Client: What is the target, and how does the starting design sit on it?

Consultant: The target is a bacterial transcriptional activator domain-containing protein from Anaerolineae, possibly just one domain of it.

Target: MIMEGGQYRLGDVDYWFDVEEFETLIERARLLPPQDWQAEDLWRRAVALYRGDFLTEVERVWCVPKREQLREMYVESLIGVGRCHEARSEFQKAIDRYRLALGVNELREDVHRRIMHCYTKAGRRSEALAQYHRCREILRQELDIEPSAETRRLYEQIAGKRPD

Starting minibinder, 92 residues: SRELTIRKDDLSPEEKEAAARYLVFASEEDLEKVVEFLKKNPKYQPEAERLEKIAKLSPEKRRKALRGQRQALARLLGGFRERDEIKIILDQ

In silico complex, binder last:
């Protein structure tokens, strides 16, 4: 089954987007620190190539692992851009990218924690605390669980600090 | 696709992360074995309860949740100081 918007060469399937270039950009970006402008360029180019879920209209068992892998690589790319902004203390821009990543997988507690860190570093303590409660509500609603010990510990650290 | 089998007595940080990534694709039955093992030690009871709820989700939602919890899983595996616990879980 071939999806509109691109062609693939993987067995009997045309590619939906340039998966090989997408994967290459991410592999290269992983090797660079977030302070390197080349890292941000590679992550942003990977984000731009992604055109939604791989073969979403084809429910074949062999497509599911690849589709999910590519989706997680897309999440990683969004986080990568955000980390580059965070490294330059561009906290709101980092948060914006992290929110896009949560739009793909709202269950990523690590990303919720990155947002909490960004808010805290930006002096926006009440927003950091609100982010924790949003994370907790999502986990309760979707999984019937409480946040991990690491996330709860971060919340307690933020809640116990006083702004200068 | 093969299951990751870990038989070493000591796991490196990389091996713990690999095991956490492997657990993303684990069946409900395999995850229930991990839960039962964790429950043997009250120290791990809260994490066992979290994983037990995740294990009962539909396969796609379970994988999404486990990806969202991967760092917590890797840390949990790092808390296993006795290598036999990891070996038993992954060899079964």
């Amino acid at each position: 089954m071939i999806m509109e918007g691109g062609q693939y060469r993987l067995g009997d399937v045309d590619y939906w987007f340039d998966v090989e270039e997408f994967e290459t950009l991410i592999e290269r970006a992983r090797l660079l620190p977030p302070q390197d402008w080349q890292a941000e360029d590679l992550w942003r180019r990977a984000v731009a190539l992604y055109r939604g879920d791989f073969l979403t209209e084809v429910e074949r068992v062999w497509c599911v692992p690849k589709r999910e892998q590519l989706r997680e690589m897309y999440v990683e790319s969004l986080i990568g851009v955000g980390r580059c902004h965070e490294a330059r203390s561009e906290f709101q821009k980092a948060i914006d990218r992290y929110r896009l990543a949560l739009g793909v997988n709202e269950l990523r507690e690590d990303v919720h924690r990155r947002i909490m860190h960004c808010y805290t570093k930006a002096g926006r303590r009440s927003e950091a605390l609100a982010q924790y409660h949003r994370c907790r509500e999502i986990l309760r609603q979707e999984l019937d669980i409480e946040p991990s010990a690491e996330t709860r510990r971060l919340y307690e650290q933020i809640a116990g600090k006083r702004p200068d | 696709s093969r299951e990751l089998t870990i038989r070493k007595d000591d796991l490196s940080p990389e091996e713990k992360e690999a095991a956490a990534r492997y657990l993303v694709f684990a069946s409900e039955e395999d995850l229930e074995k991990v839960v039962e093992f964790l429950k043997k030690n009250p120290k791990y009871q809260p994490e066992a309860e979290r994983l037990e709820k995740i294990a009962k989700l539909s396969p796609e939602k379970r994988r999404k949740a486990l990806r969202g919890q991967r760092q917590a899983l890797a840390r949990l595996l790092g808390g296993f100081r006795e290598r036999d616990e990891i070996k038993i879980i992954l060899d079964q």

All structures and effects here come from comparing computed models, not from measurement. Binder helix 3 lies along the target loop from D144 to S148, while helix 4 reaches target E68, E72, N105 to E109, R113, E142 and L143. Much of the contact pairs basic binder residues with acidic target ones. This design is our first reference.

Client: Binder R67, in helix 4, packs on target E68 and E72 and forms a salt bridge with E68; R70 has no steady contact. What do R67Y and R70Q do to complex formation?

Consultant: It is predicted to be favoured, and this mutant becomes the reference. Y67 packs on E72 and its backbone hydrogen-bonds to target R108, while Q70 stays free. The ring may suit the hydrocarbon part of E72, but some contacts elsewhere lapse and neither change is tested alone.

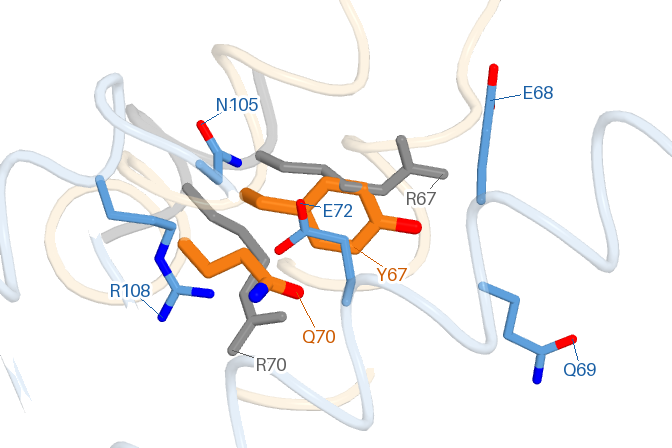
R67Y and R70Q near target E68, E72 and R108, with old side chains gray, new ones orange and target residues blue. Dashes in these pictures mark polar contacts in a single prediction; only those that persist from model to model count as bonds in the text.

Client: In helix 4, K61 pairs with target E142, A65 packs on L143 and Y67 on E72. How do K61Y, A65E and Y67I affect the strength of the complex?

Consultant: They are predicted to weaken it greatly, leaving no reliable pose. Losing a charge pair and pushing a carboxylate against leucine could both hurt.

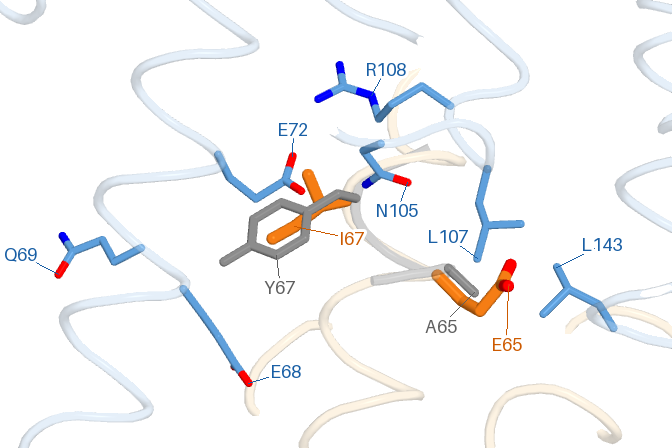
Y67I and A65E laid onto the reference pose, near target E72 and L143.

Client: In helix 3, R50 bridges to target E109, hydrogen-bonds to the E146 backbone and rests on S148; I54 packs on I145. Is the effect of R50I and I54Y on affinity positive, negative or null?

Consultant: Strongly negative in the prediction, with no trustworthy placement. Isoleucine cannot make arginine's polar bonds, and tyrosine may crowd I145.

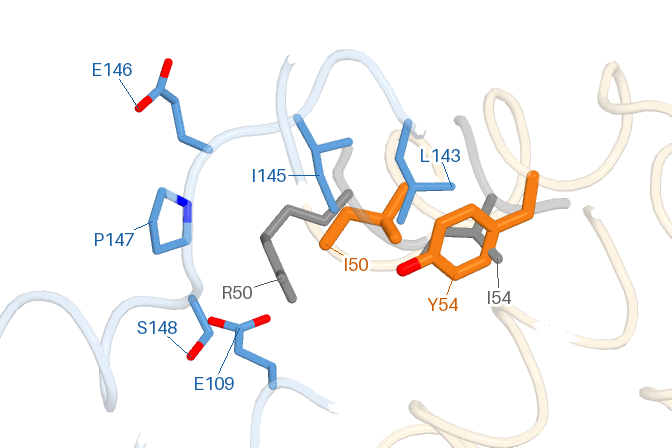
R50I and I54Y near target E109, I145 and E146.

Client: How would I54V, K61T and R63N change engagement? These residues meet target I145, E142 and E68, respectively.

Consultant: Predicted engagement is much weaker. V54 still packs on I145, but T61 only grazes L107 and L143, and N63 loses contact. Hydrogen bonds to target E109 and R113 also go. The two lost salt bridges are the likeliest cause.

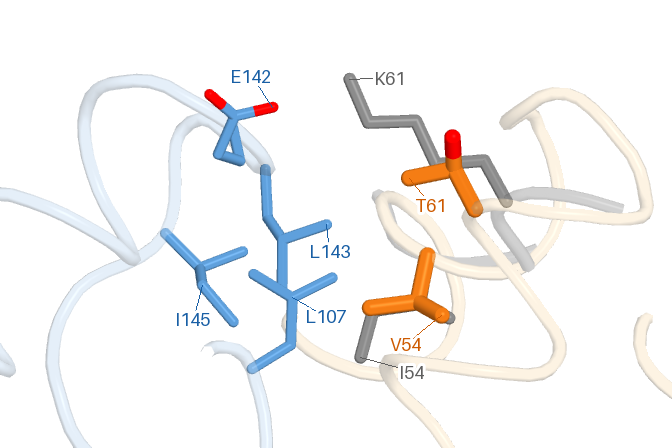
K61T and I54V near target E142, L143 and I145.

Client: R50 pairs with target E109, R63 with E68, and Y67 lies on E72. What is the impact of R50F, R63K and Y67R on the bound state?

Consultant: It is predicted to be severely destabilised, and the pose becomes uncertain. Lysine keeps the charge at 63 and arginine already fits at 67 in the starting design, so I suspect R50F most.

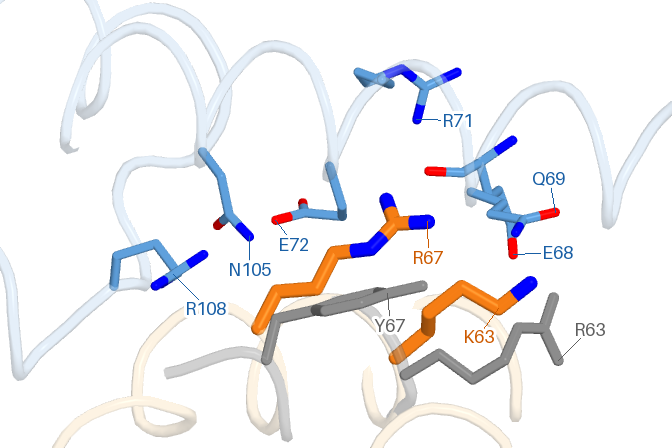
Y67R and R63K laid onto the reference pose, near target E68 and E72.

Client: K61 pairs with target E142, K64 packs on N105 and L107, and R75, further along helix 4, pairs with E150. What do you expect of K61N, K64S and R75H?

Consultant: Complex formation is predicted to be heavily disfavoured. N61 and H75 lose their partners, and S64 keeps only a backbone hydrogen bond to N105. These shorter side chains probably lack both the reach and the charge.

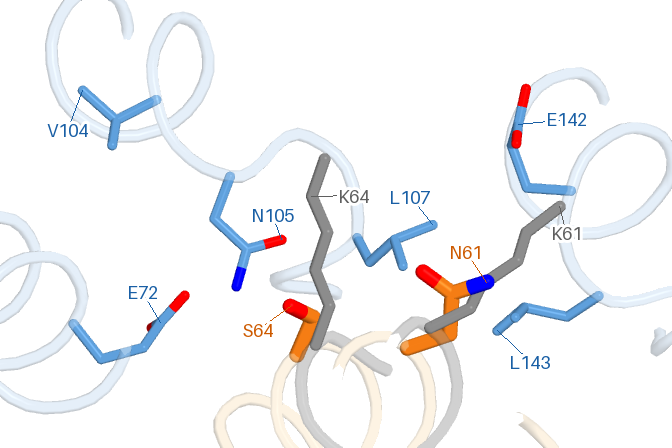
K64S and K61N near target N105, L107 and E142.

Client: K53, in helix 3, bonds to target D144 and packs on I145, while R50 and K61 hold E109 and E142. What do R50I, K53R and K61F do to the complex?

Consultant: The modelled complex is far weaker, with no dependable pose. Two salt bridges give way to hydrophobic groups, which may mask whatever the conservative K53R does.

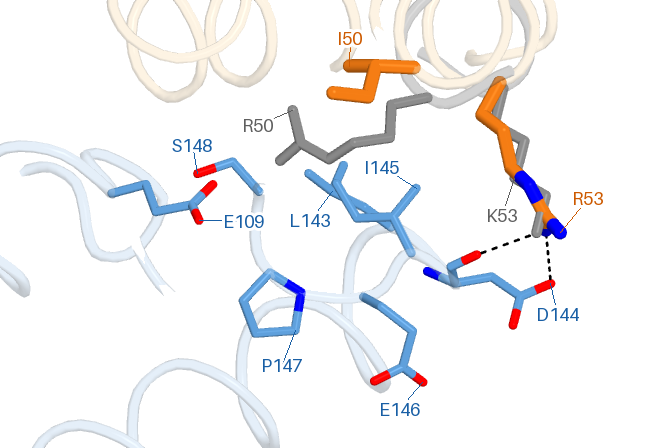
K53R and R50I near target E109, D144 and I145.

Client: Q71, in helix 4, hydrogen-bonds to target R113; Y44 in helix 3 and R83 in a loop have no steady partner. Which way do Y44K, Q71D and R83G move affinity?

Consultant: The predicted effect is positive, and this mutant is the new reference. D71 forms a salt bridge with R113, while K44 and G83 stay off the target. Turning a neutral hydrogen bond into a charge pair is the plausible reason, though Q71D is not isolated.

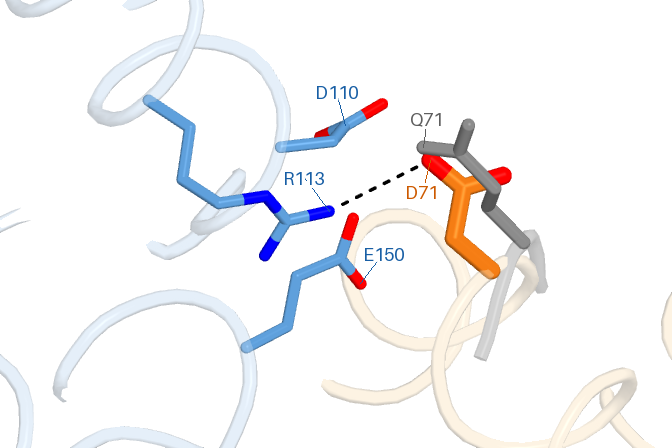
Q71D near target D110, R113 and E150.

Client: R50 and K53 grip target E109 and the D144 loop, and K64 lies on N105 and L107. How would R50Y, K53H and K64G alter engagement?

Consultant: It is expected to weaken sharply. Y50 only packs on S148, H53 loses contact, G64 hardly reaches the target, and K61 lets go of E142. The loop seems to need long, positive side chains, and glycine may also loosen helix 4.

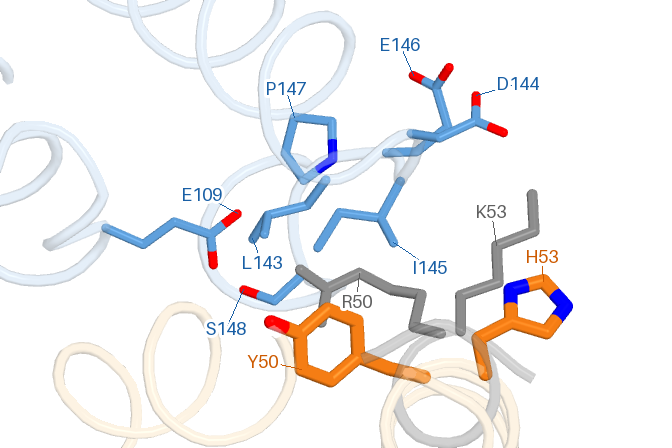
R50Y and K53H near target E109, D144 and S148.

Client: E47, in helix 3, hydrogen-bonds to the backbone of target A149, and E60, in helix 4, just brushes E68. How does the bound state respond to E47R and E60R?

Consultant: It is predicted to be destabilised. R47 gains a salt bridge with E150 and R60 remains marginal. Other polar contacts appear, but the A149 bond and the packing of I54 on I145 vanish. Perhaps helix 3 shifts; the contacts do not clearly explain the result.

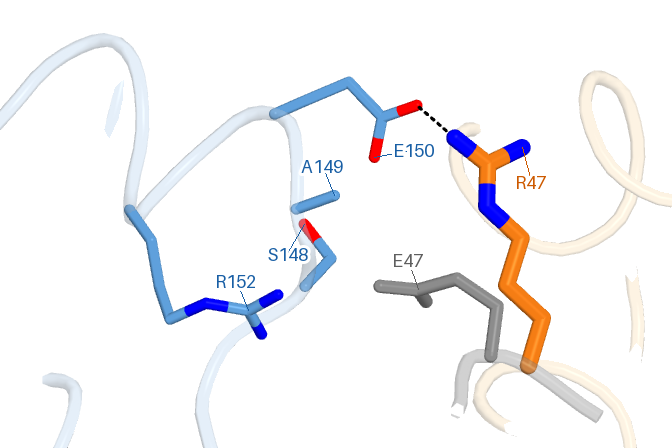
E47R near target A149, E150 and R152.

Client: A19 and Y22 in helix 1 and L38 in helix 2 have no steady target contact. What is the outlook for A19V, Y22E and L38I?

Consultant: They are predicted to leave complex formation essentially unaffected, so the reference stays. The new residues also miss the target, which probably explains it.

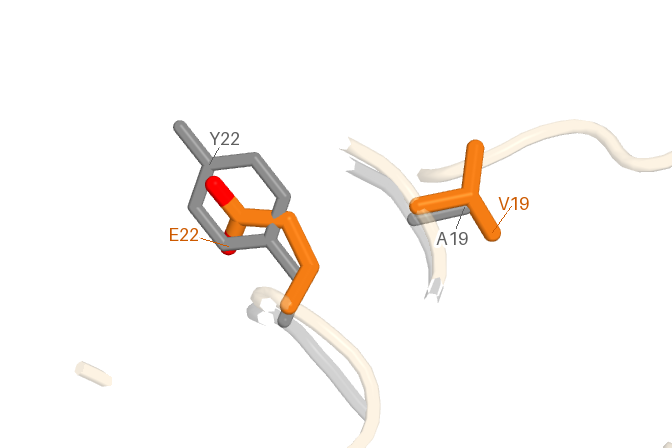
A19V and Y22E, with no target residue close enough to draw.

Client: Y67 packs on target E72, and D71 pairs with R113. What do Y67R and D71R do to binding strength?

Consultant: They weaken it in the prediction. R67 forms salt bridges with E68 and E72, but R71, though packing on E150, puts a positive charge beside R113. That repulsion may outweigh the new bridges, and losing the ring could contribute.

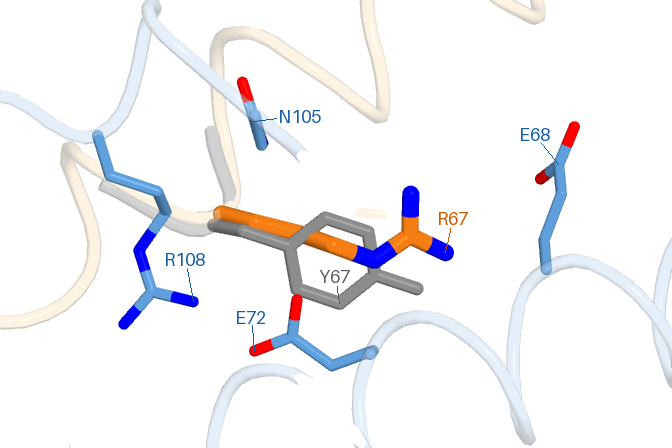
Y67R near target E68, E72 and R108.

Client: Neither F37 in helix 2 nor P59 in helix 4 holds the target. What is the effect of F37I and P59E on affinity?

Consultant: About null, as predicted, and the reference stands. Both positions remain out of contact, so the interface probably notices little.

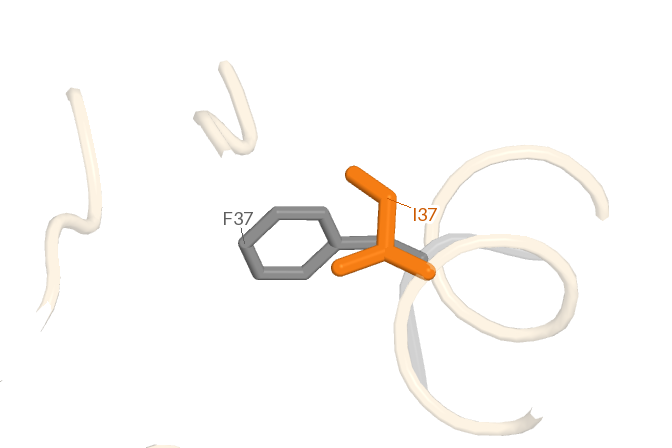
F37I, with no target residue near enough to show.

Client: A72 in helix 4 and the terminal Q92 also lack steady contacts. Would A72Q and Q92N change engagement?

Consultant: Modelled engagement is about the same, so neither is kept. Q72 packs on target S148 and R50 picks up I145, while N92 stays free. This extra packing apparently adds little.

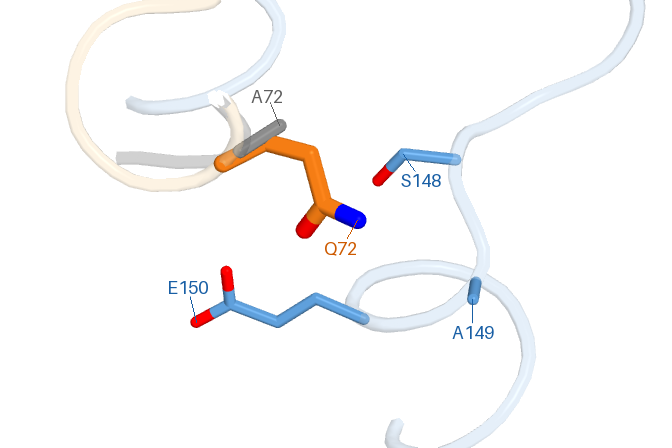
A72Q near target S148, A149 and E150.

Client: E47 bonds to the target's A149 backbone, and K64 lies on N105 and L107. How would you characterise the bound state with E47Q and K64Q?

Consultant: Greatly destabilised, by prediction. Q64 keeps its packing and adds a hydrogen bond to N105, but Q47 loses A149 and D71 parts from R113. A shifted pose may be responsible, though the contacts only partly account for so large a drop.

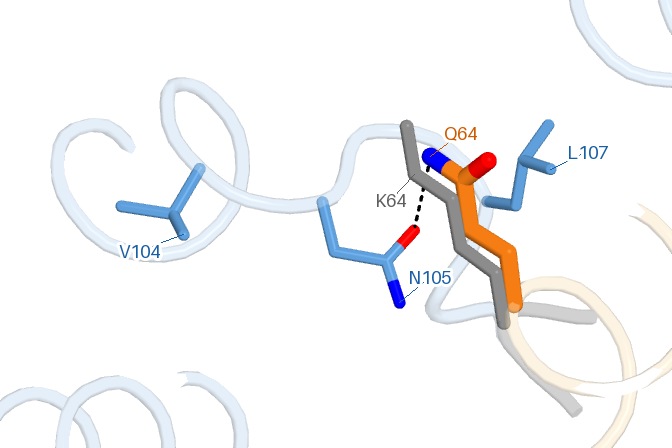
K64Q near target V104, N105 and L107.

Client: R50, Y67 and D71 meet target E109, E72 and R113. What follows for complex formation from R50T, Y67K and D71K?

Consultant: It is predicted to be strongly disfavoured, and no convincing pose emerges. Threonine is probably too short to replace R50, and K71 would face the like charge of R113.

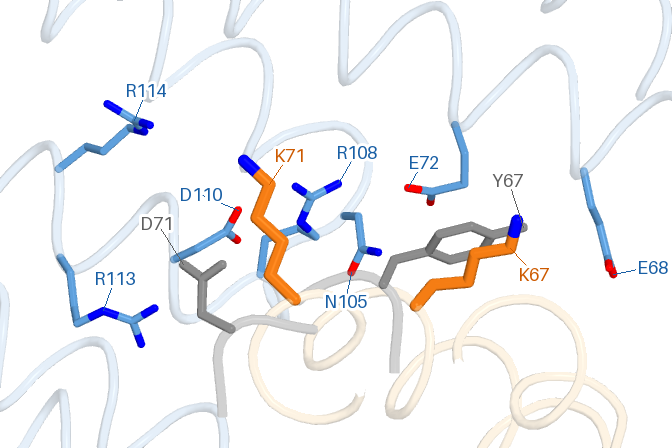
Y67K and D71K near target E68, E72 and R113.

Client: Which design is best overall?

Consultant: The one carrying Y44K, R67Y, R70Q, Q71D and R83G. It is predicted to bind far better than the start, with a confidently modelled interface.

Its sequence: SRELTIRKDDLSPEEKEAAARYLVFASEEDLEKVVEFLKKNPKKQPEAERLEKIAKLSPEKRRKALYGQQDALARLLGGFREGDEIKIILDQ

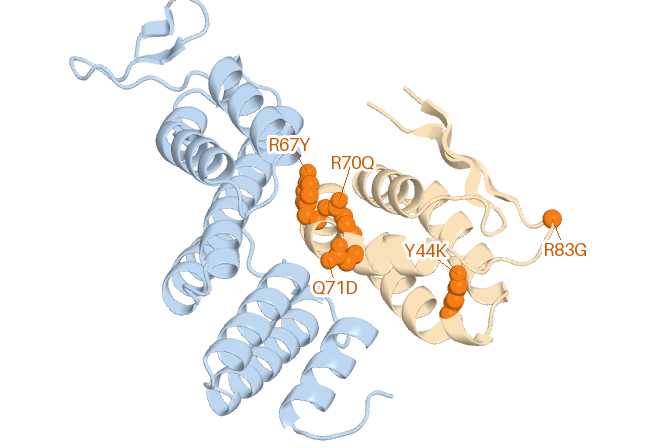
The final complex, target pale blue and binder pale orange, with side chains that differ from the start as orange spheres.

Client: What does this target want from a binder?

Consultant: The predictions favour long, positive side chains facing its acids: binder R50 at E109, K53 at D144, K61 at E142, R63 at E68 and R75 at E150. Target R113 calls for the opposite charge, supplied by D71. Between these, they favour packing from I54 on I145, small A65 on L143, K64 on N105 and L107, and Y67 on E72, plus hydrogen bonds from E47 to A149 and Q69 to E109.

They argue against a positive residue at 71 and against replacing E47, R50, K61 or K64; every mutant altering one of those fares worse, though always alongside other changes. Extra salt bridges do not guarantee a predicted gain, and the changes tried in helices 1 and 2 make little difference.